# Nanobody design against an Exiguobacterium metallophosphoesterase family protein

The target is a metallophosphoesterase family protein from Exiguobacterium, possibly a single domain of it.

Target sequence: MKLAMLTDIHGNVQALDAVLAELDCQQVDEIWSLGDMIAMGPDSNEVMARLLDRGVHLITGNHDEAVLSLMAGTGHPDSYAHTRPHHEWVARTLRPDYADALFKLPRTIERVVEDTRVYGIHYHIPSEKRDVPITKEPFHDIVEATLSNM

Starting nanobody (VHH) sequence: QVQLVESGGGLVQPGGSLRLSCAASGFTLKYFVLGWFRQDPGKEREFVAALRSYSDTTAYADSVKGRFTISRDNAKNTLYLQMNNPKPEDTAVYYCARLILFDPDTLDYEVDYWGQGTQVTVSS

A model of the two together, with the target as the first chain:
């Protein structure tokens, strides 16, 4: 079984299309996106369309949650103040069904693959912080390796 | 296709009560900020109340504080406005709305979806 792990697509549909085409050539069985699918780049809706149509398994990242927090009325992380105007633009333009899908996502994914337990997370979060809102910056004080090799 | 459908409007006596409902479809209501607005003929829509996601934190226009209550039922995907002790000046078309970029302290917001409206008439 071949598992591909993506991260930090950041609304770049051209990069995503190139990666998906390469994964087809390699006959990958399953694809995970480990967060930050939307924002920063211009094509958040197009990225979500590709990922959902392809059946990619998704978890949230910090930029995804920062955009969703603006839609939920729960604030915006202070450390992202310089990117807030862009996050606001994404919040205004994101399709409601894509926003709904993102709100349902977990922060982590776990699977047994060929007798190996594989654990995917955007950044490692201690269990005591797992439900901490993005506006309290649960990722800010945590140093963790990202599973971003593709 | 996002839809917001208001119901429960009608004639009410001063000092009575009326409950408005707003059935949401095409999105999961609990994730978003929902609000009620009202409009007199020939005037702009004015803010009445908002309900934030998750925490059920509320905001109200000063003119309705203590008389109106915003609430929701997540199982029914439905927003409510309980109007107690209505006054003739509460007569208006009431609209349900989905808000983004809502700030409860400044009452800054943007509306991304409106309902069609329901008439409330408070007899004089």
């Amino acid at each position: 079984m071949k598992l591909a792990m993506l991260t930090d697509i950041h609304g770049n549909v051209q990069a995503l299309d190139a990666v998906l085409a390469e994964l087809d050539c390699q006959q990958v069985d399953e694809i995970w996106s480990l967060g930050d699918m939307i924002a920063m780049g211009p094509d958040s809706n197009e990225v979500m369309a590709r990922l959902l149509d392809r059946g990619v398994h998704l978890i949230t990242g910090n930029h995804d949650e920062a955009v969703l927090s603006l839609m939920a009325g729960t604030g915006h992380p202070d450390s992202y103040a310089h990117t807030r105007p862009h996050h606001e633009w994404v919040a205004r333009t994101l399709r409601p069904d894509y926003a709904d899908a993102l709100f349902k996502l977990p922060r982590t994914i776990e699977r047994v693959v060929e007798d190996t337990r594989v654990y995917g997370i955007h950044y490692h979060i201690p269990s005591e912080k797992r439900d901490v809102p993005i506006t309290k910056e649960p990722f800010h004080d945590i140093v963790e390796a990202t599973l971003s090799n593709m | 296709q996002v839809q917001l459908v208001e119901s429960g409007g009608g004639l009410v006596q001063p000092g009575g009560s009326l409950r408005l409902s707003c059935a949401a479809s095409g999105f999961t209501l609990k994730y978003f900020v929902l609000g009620w607005f009202r409009q007199d003929p020939g005037k702009e829509r004015e803010f009445v109340a908002a309900l934030r996601s998750y925490s059920d934190t509320t905001a109200y226009a000063d003119s309705v504080k203590g008389r109106f209550t915003i609430s929701r039922d997540n199982a029914k995907n439905t927003l409510y406005l309980q109007m107690n002790n209505p006054k003739p000046e509460d007569t208006a078309v009431y609209y349900c709305a989905r808000l983004i970029l809502f700030d409860p302290d400044t009452l800054d917001y943007e509306v991304d979806y409106w309902g069609q409206g329901t008439q409330v008439t408070v007899s004089s």

The site is a mostly helical surface of the target, where nonpolar L70, M71, P96 and F103 lie among charged E88, R92, D100 and K104, beside a loop carrying G73 and T74. The starting binder meets it with all three CDRs and framework residue V2. Numbering is sequential along each chain and follows no antibody scheme. Every structure and binding outcome here is computed, and none is measured in an assay.

## Trial 1: S53L/E110P

The complex with the S53L/E110P variant is predicted to be far weaker than the starting one. In the starting binder, CDR2 S53 hydrogen bonds to the backbone of target A72, and CDR3 E110 forms a salt bridge with target R92. Neither leucine nor proline has a side chain capable of these polar interactions. No reliable pose emerges, so the new contacts are unknown.

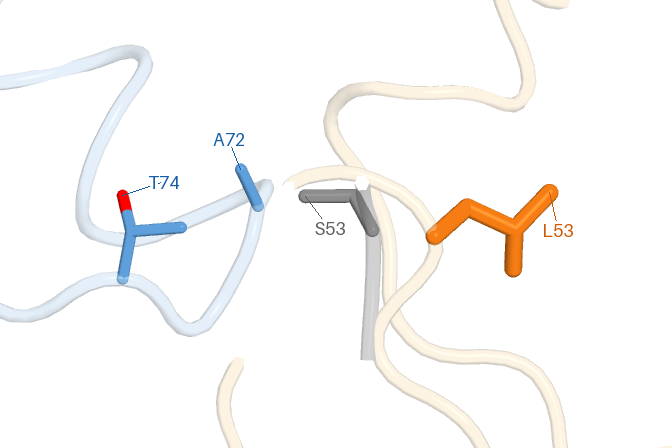
Binder S53L near target A72 and T74, overlaid on the earlier pose, with the old side chain gray, the new one orange and target residues blue. Only one of the repeated predictions is pictured each time, with dashes for its possible hydrogen bonds; only those that persist from model to model count as bonds in the text.

## Trial 2: F32Y/Y54R/L101K

Variant F32Y/Y54R/L101K behaves computationally as a severely compromised binder, with no dependable pose. Beforehand, CDR1 F32 packs against target M71, A99 and F103, and CDR2 Y54 grazes F103. CDR3 L101 rests on target L70 and E88, with a backbone-to-backbone hydrogen bond to L70. Adding a hydroxyl and positive charges may suit these largely nonpolar contacts poorly.

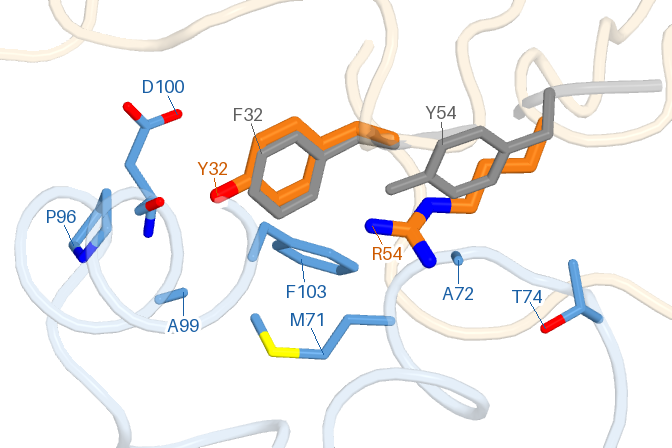
Binder F32Y and Y54R near target M71, A72, T74 and F103, overlaid on the earlier pose.

## Trial 3: F27Y/I100L/Y113F

Binding-wise, the F27Y/I100L/Y113F variant is predicted to be greatly impaired. Y27 in CDR1 only brushes the target, much as F27 does, and L100 keeps the packing of I100 on target R92. In CDR3, F113 loses tyrosine's contact with target P96. Binder F32 also leaves target M71, and L101 loses its backbone bond, so even conservative substitutions appear able to disturb other contacts.

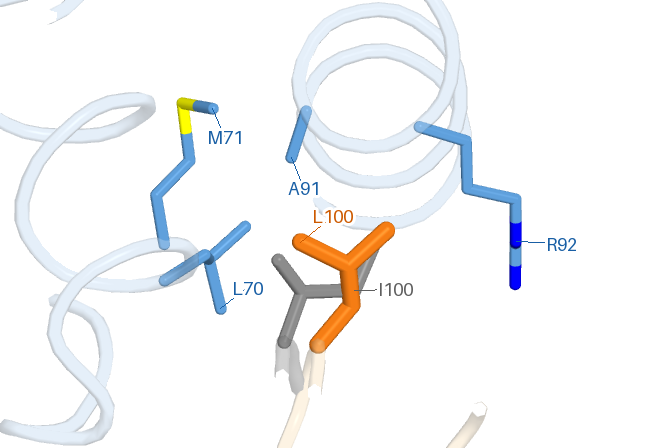
Binder I100L with target L70, M71, A91 and R92.

## Trial 4: F27H/S53H

The F27H/S53H variant is expected to bind far less tightly than the best design so far, still the starting nanobody. H27 gains packing on target P96, but H53 gives up serine's hydrogen bond and packing at target A72, and binder Y31 comes off target D100. As with leucine, a larger side chain at 53 may fit poorly so near the target backbone.

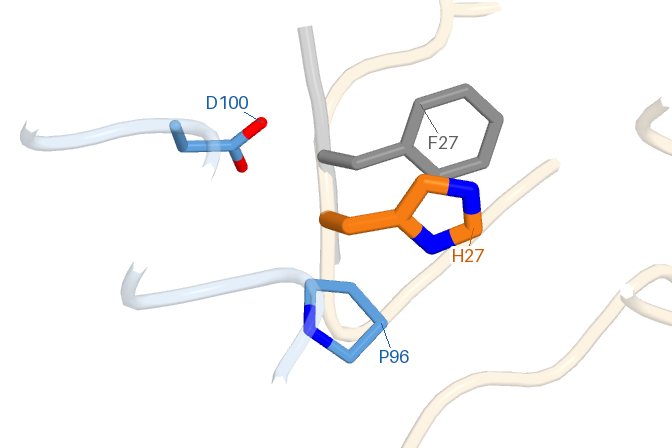
Binder F27H with target P96 and D100.

## Trial 5: T28N/Y54I

Variant T28N/Y54I is modelled as a much poorer binder. CDR1 T28 hydrogen bonds to target D100 through both backbone and side chain, whereas N28 keeps only the backbone bond. Position 54 trades a glancing contact with target F103 for equally faint ones with A72 and T74. Packing also disappears between binder Y31, F32 and E110 and target K104, A99 and R92, respectively.

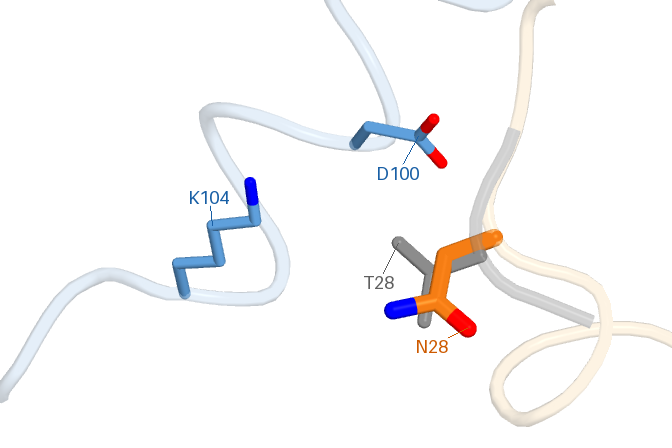
Binder T28N with target D100 and K104.

## Trial 6: F32Y/L101I/Y113N

For the F32Y/L101I/Y113N variant, predicted binding is impaired. Y32 keeps target F103 but loses M71 and A99. I101 only skims target L70 and R92, without leucine's backbone bond, and N113 leaves target P96. Binder I100 gains target M71, but Y31 loses target K104. The overall thinning of packing plausibly explains the decline.

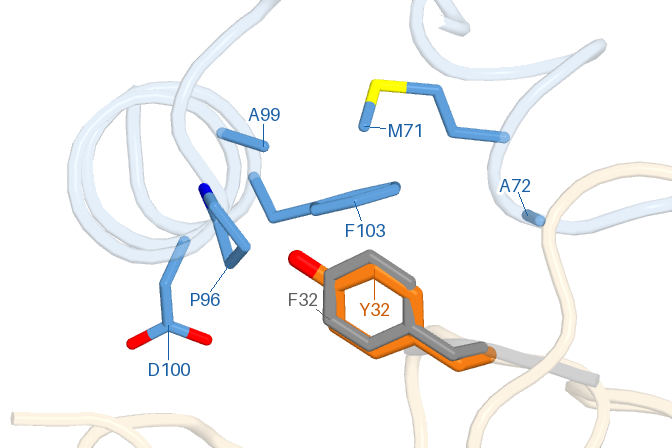
Binder F32Y with target M71, A99, D100 and F103.

## Trial 7: F27R/F102Y

The complex with the F27R/F102Y variant is computed to be far weaker, and its pose is uncertain. Binder F27 and CDR3 F102 make only marginal contact, with target D100 and G73 respectively, so the old contacts do not explain the loss. An arginine near acidic D100 might look attractive, but this pair shows no benefit from it.

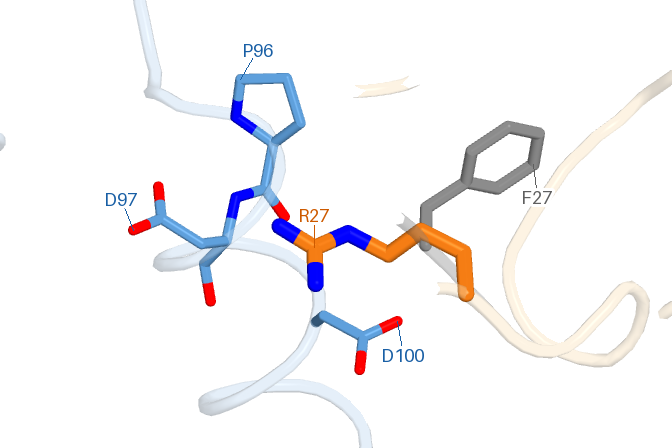
Binder F27R near target P96, D97 and D100, overlaid on the earlier pose.

## Trial 8: F32Y/I100L/L101I

Variant F32Y/I100L/L101I behaves in the model as a badly compromised binder. Y32 gains a hydrogen bond to target D100 but loses A99, and L100 adds target M71 and A91 to its R92 contact. I101 still packs on target L70 and E88, without the backbone bond. Binder Y31 and E110 lose their packing on target D100 and R92. The new contacts apparently cannot make up for those displaced.

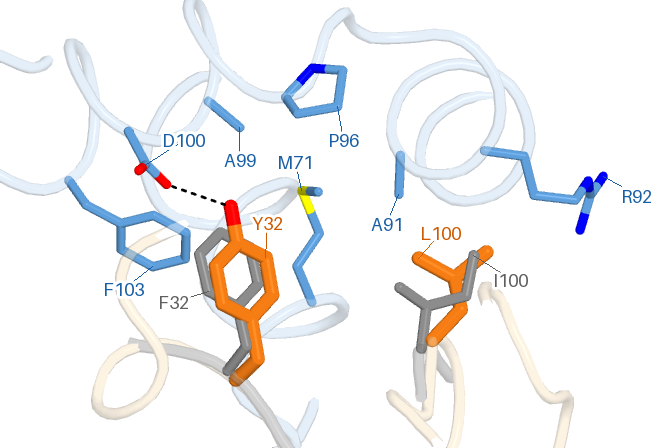
Binder F32Y and I100L with target M71, A91, R92, D100 and F103.

## Trial 9: R98F/F102W/E110D

Binding-wise, the R98F/F102W/E110D variant is predicted to be improved. In CDR3, R98 hardly reaches target M71 and P96, while F98 packs against both. An aromatic ring plausibly suits these nonpolar neighbors better than a charged group, though its effect is not isolated. W102 has no persistent contact, and the shorter D110 keeps the salt bridge to target R92.

Binder V2 and F27 gain packing on target D97 and P96, respectively, while L101 loses its backbone bond. All three substitutions carry forward into the new best design so far.

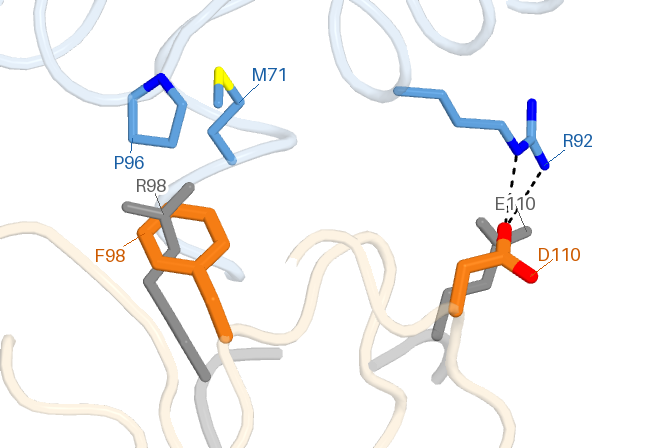
Binder R98F and E110D with target M71, R92 and P96.

## Trial 10: F27E/I100G

The F27E/I100G variant is predicted to bind far less tightly than the trial 9 design, and no credible pose is found. Binder F27 now packs on target P96 and D100, so glutamate would put a negative charge beside an acid. Glycine removes the side chain that rests on target R92 and may loosen CDR3.

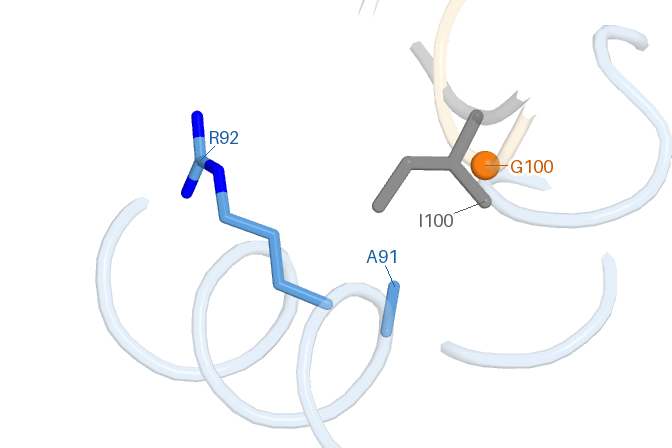
Binder I100G near target A91 and R92, overlaid on the earlier pose.

## Trial 11: L34M/L101E

Variant L34M/L101E is expected to be a far weaker binder and has no well-defined pose. CDR1 L34 makes no lasting target contact, so any effect there is probably indirect. Binder L101 packs on target L70, E88 and R92. A carboxylate in its place could be repelled by E88 and would be a poor partner for L70.

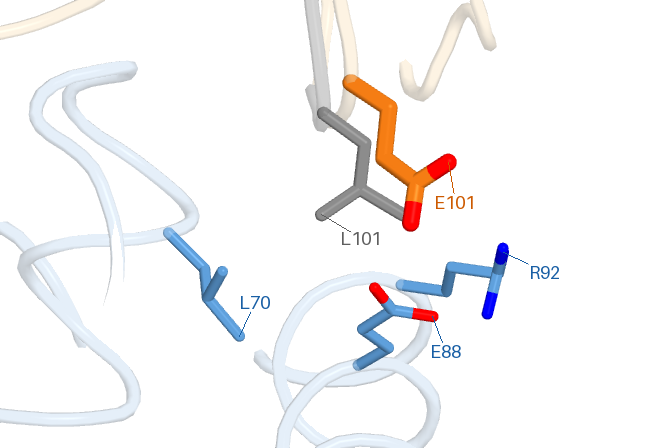
Binder L101E near target L70, E88 and R92, overlaid on the earlier pose.

## Trial 12: R52K/L101K/Y113F

Predicted binding of the R52K/L101K/Y113F variant is severely impaired, again without a trustworthy pose. The substitutions alter CDR2 R52, which hydrogen bonds to the backbone of target G73, along with the residues packing on target L70 and P96. Variants with either charge at binder 101 now fare poorly, consistent with a preference for nonpolar packing despite nearby target E88.

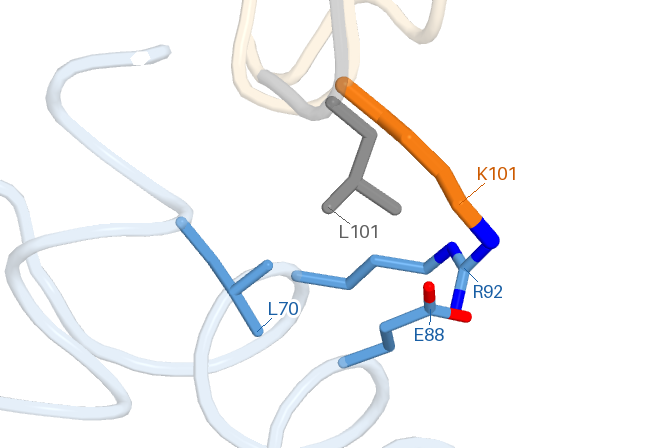
Binder L101K near target L70, E88 and R92, overlaid on the earlier pose.

## Trial 13: D110L/Y113P

The complex with the D110L/Y113P variant is predicted to be about as tight as that of the best design so far. L110 replaces the salt bridge to target R92 with packing, and P113 gives up tyrosine's contact with target P96. Neither old interaction appears essential here, perhaps because leucine can lie along arginine's aliphatic stem. The trial 9 design is retained.

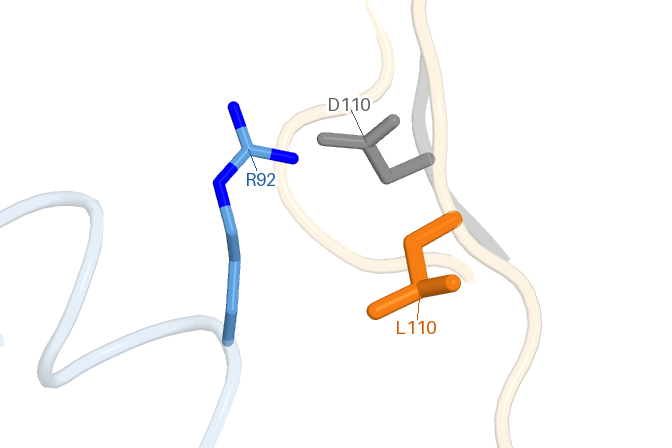
Binder D110L with target R92.

## Trial 14: F27H/I100L

Variant F27H/I100L behaves computationally as a greatly weakened binder whose pose cannot be assigned with confidence. Histidine puts a smaller, more polar ring where F27 meets target P96 and D100. Leucine shifts the branch point of the side chain lying on target R92. Both also appear in earlier unfavorable variants, but their separate effects remain unknown.

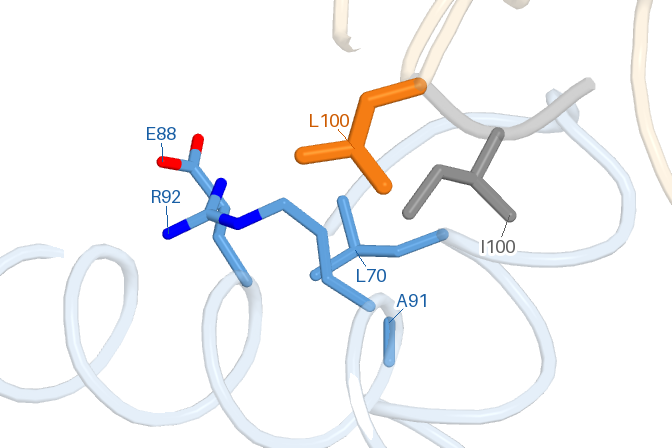
Binder I100L with target L70, E88, A91 and R92.

## Trial 15: F32Y/R52K/L101Y

In binding terms, the F32Y/R52K/L101Y variant is modelled as heavily impaired. Y32 keeps its packing and adds hydrogen bonds to target D100 and the P96 backbone, while K52 preserves arginine's contacts with target G73. Y101, however, holds target E88 but loses L70 and R92. Binder V2, F27 and F98 lose target D97, P96 and M71, respectively. The added hydrogen bonds seem not to repay the lost packing.

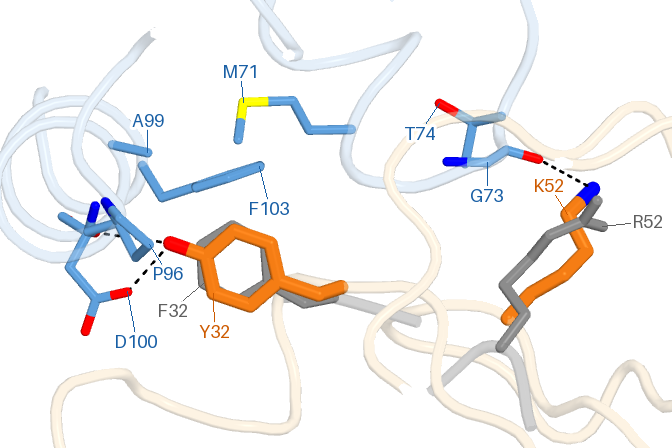
Binder F32Y and R52K with target M71, G73, P96, D100 and F103.

## Trial 16: I100L/L101R/D110E

The I100L/L101R/D110E variant is computed to bind far less tightly than the best design so far, and it adopts a different pose. L100 leaves target R92 and makes only fleeting contacts. R101 moves from the target L70 patch to T74 and G75, and E110 pairs with target R84 instead of R92. The altered CDR3 may no longer fit its original seat.

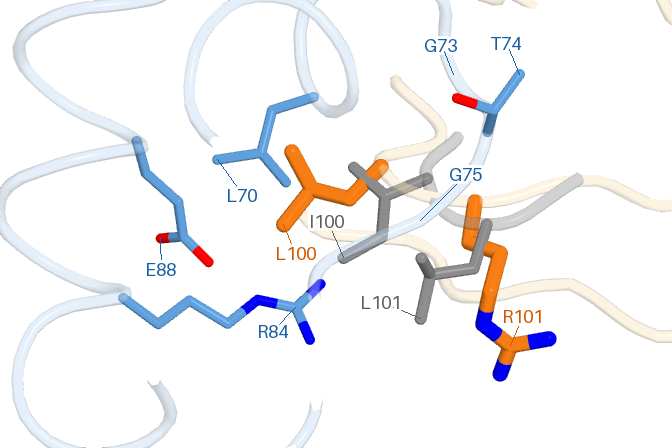
Binder I100L and L101R with target L70, T74, G75, R84 and E88, with the earlier binder overlaid on the variant's pose.

## Trial 17: F27I/L101V

Variant F27I/L101V is predicted to be a much poorer binder. I27 keeps target P96 but loses D100. V101 scarcely reaches target L70 and no longer packs on E88 or R92, while binder F32 loses target M71. Both new residues are nonpolar, suggesting that reach and shape matter as well as hydrophobicity.

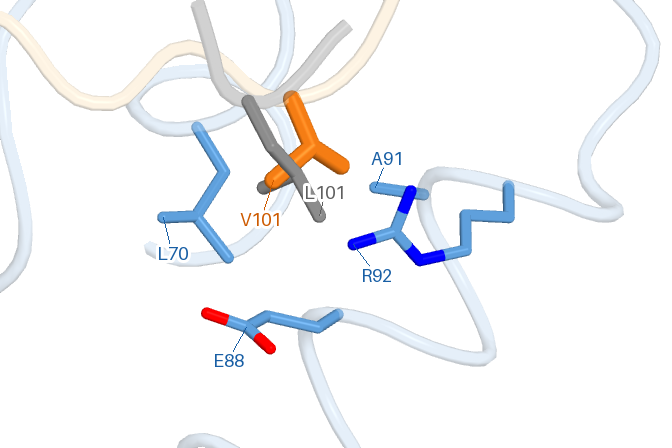
Binder L101V with target L70, E88, A91 and R92.

## Trial 18: T28H/D112Q

Binding-wise, the T28H/D112Q variant is expected to be improved. H28 keeps both kinds of hydrogen bond to target D100 and adds packing against it. In CDR3, D112 only skirts the target, whereas Q112 hydrogen bonds to the backbone of target A91 and L94 and packs on R92 and P96. Glutamine is longer and, unlike aspartate, can donate hydrogen bonds to backbone carbonyls, which may explain the fit. Binder L101 also regains its backbone bond to target L70. Both substitutions carry forward, and neither can take sole credit.

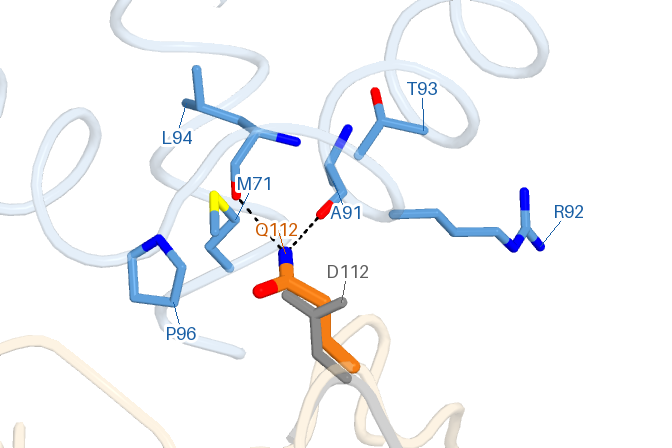
Binder D112Q with target A91, R92, L94 and P96.

## The final design and what the target wants

The best design overall carries T28H/R98F/F102W/E110D/D112Q. It is predicted to bind far better than the start, with a confidently modelled interface.

Final sequence: QVQLVESGGGLVQPGGSLRLSCAASGFHLKYFVLGWFRQDPGKEREFVAALRSYSDTTAYADSVKGRFTISRDNAKNTLYLQMNNPKPEDTAVYYCAFLILWDPDTLDYDVQYWGQGTQVTVSS

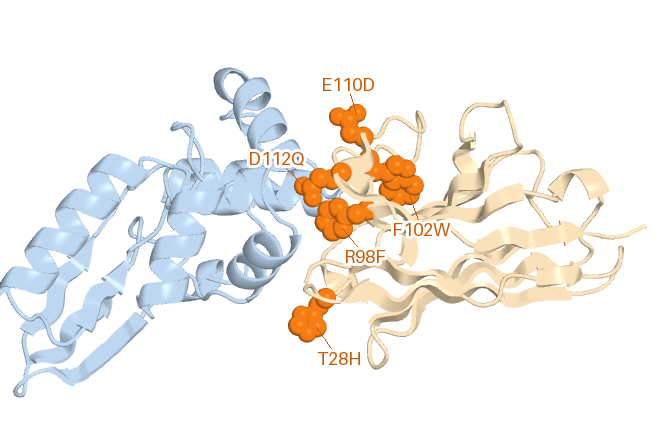
The final complex, with the target pale blue, the binder pale orange and side chains that differ from the start as orange spheres.

Every trial combines substitutions, so preferences at single positions are inferences. The predictions favor aromatic packing across target M71, P96, D100 and F103, supplied by binder F27, Y31, F32 and F98. They also favor isoleucine at binder 100, against target M71, A91 and R92, and leucine at 101, against target L70 and E88.

Among polar contacts, the favored design has histidine at 28 bonding to target D100 and glutamine at 112 reaching the target A91 and L94 backbone. R52 and the small S53 are retained beside the target G73 loop. Aspartate at 110 pairs with target R92, although leucine there is tolerated together with proline at 113.

The predictions argue against charged or reshaped side chains at binder 27 and 101, leucine or glycine at 100, bulk at 53 and tyrosine at 32. They favor new hydrogen bonds that leave the existing packing intact.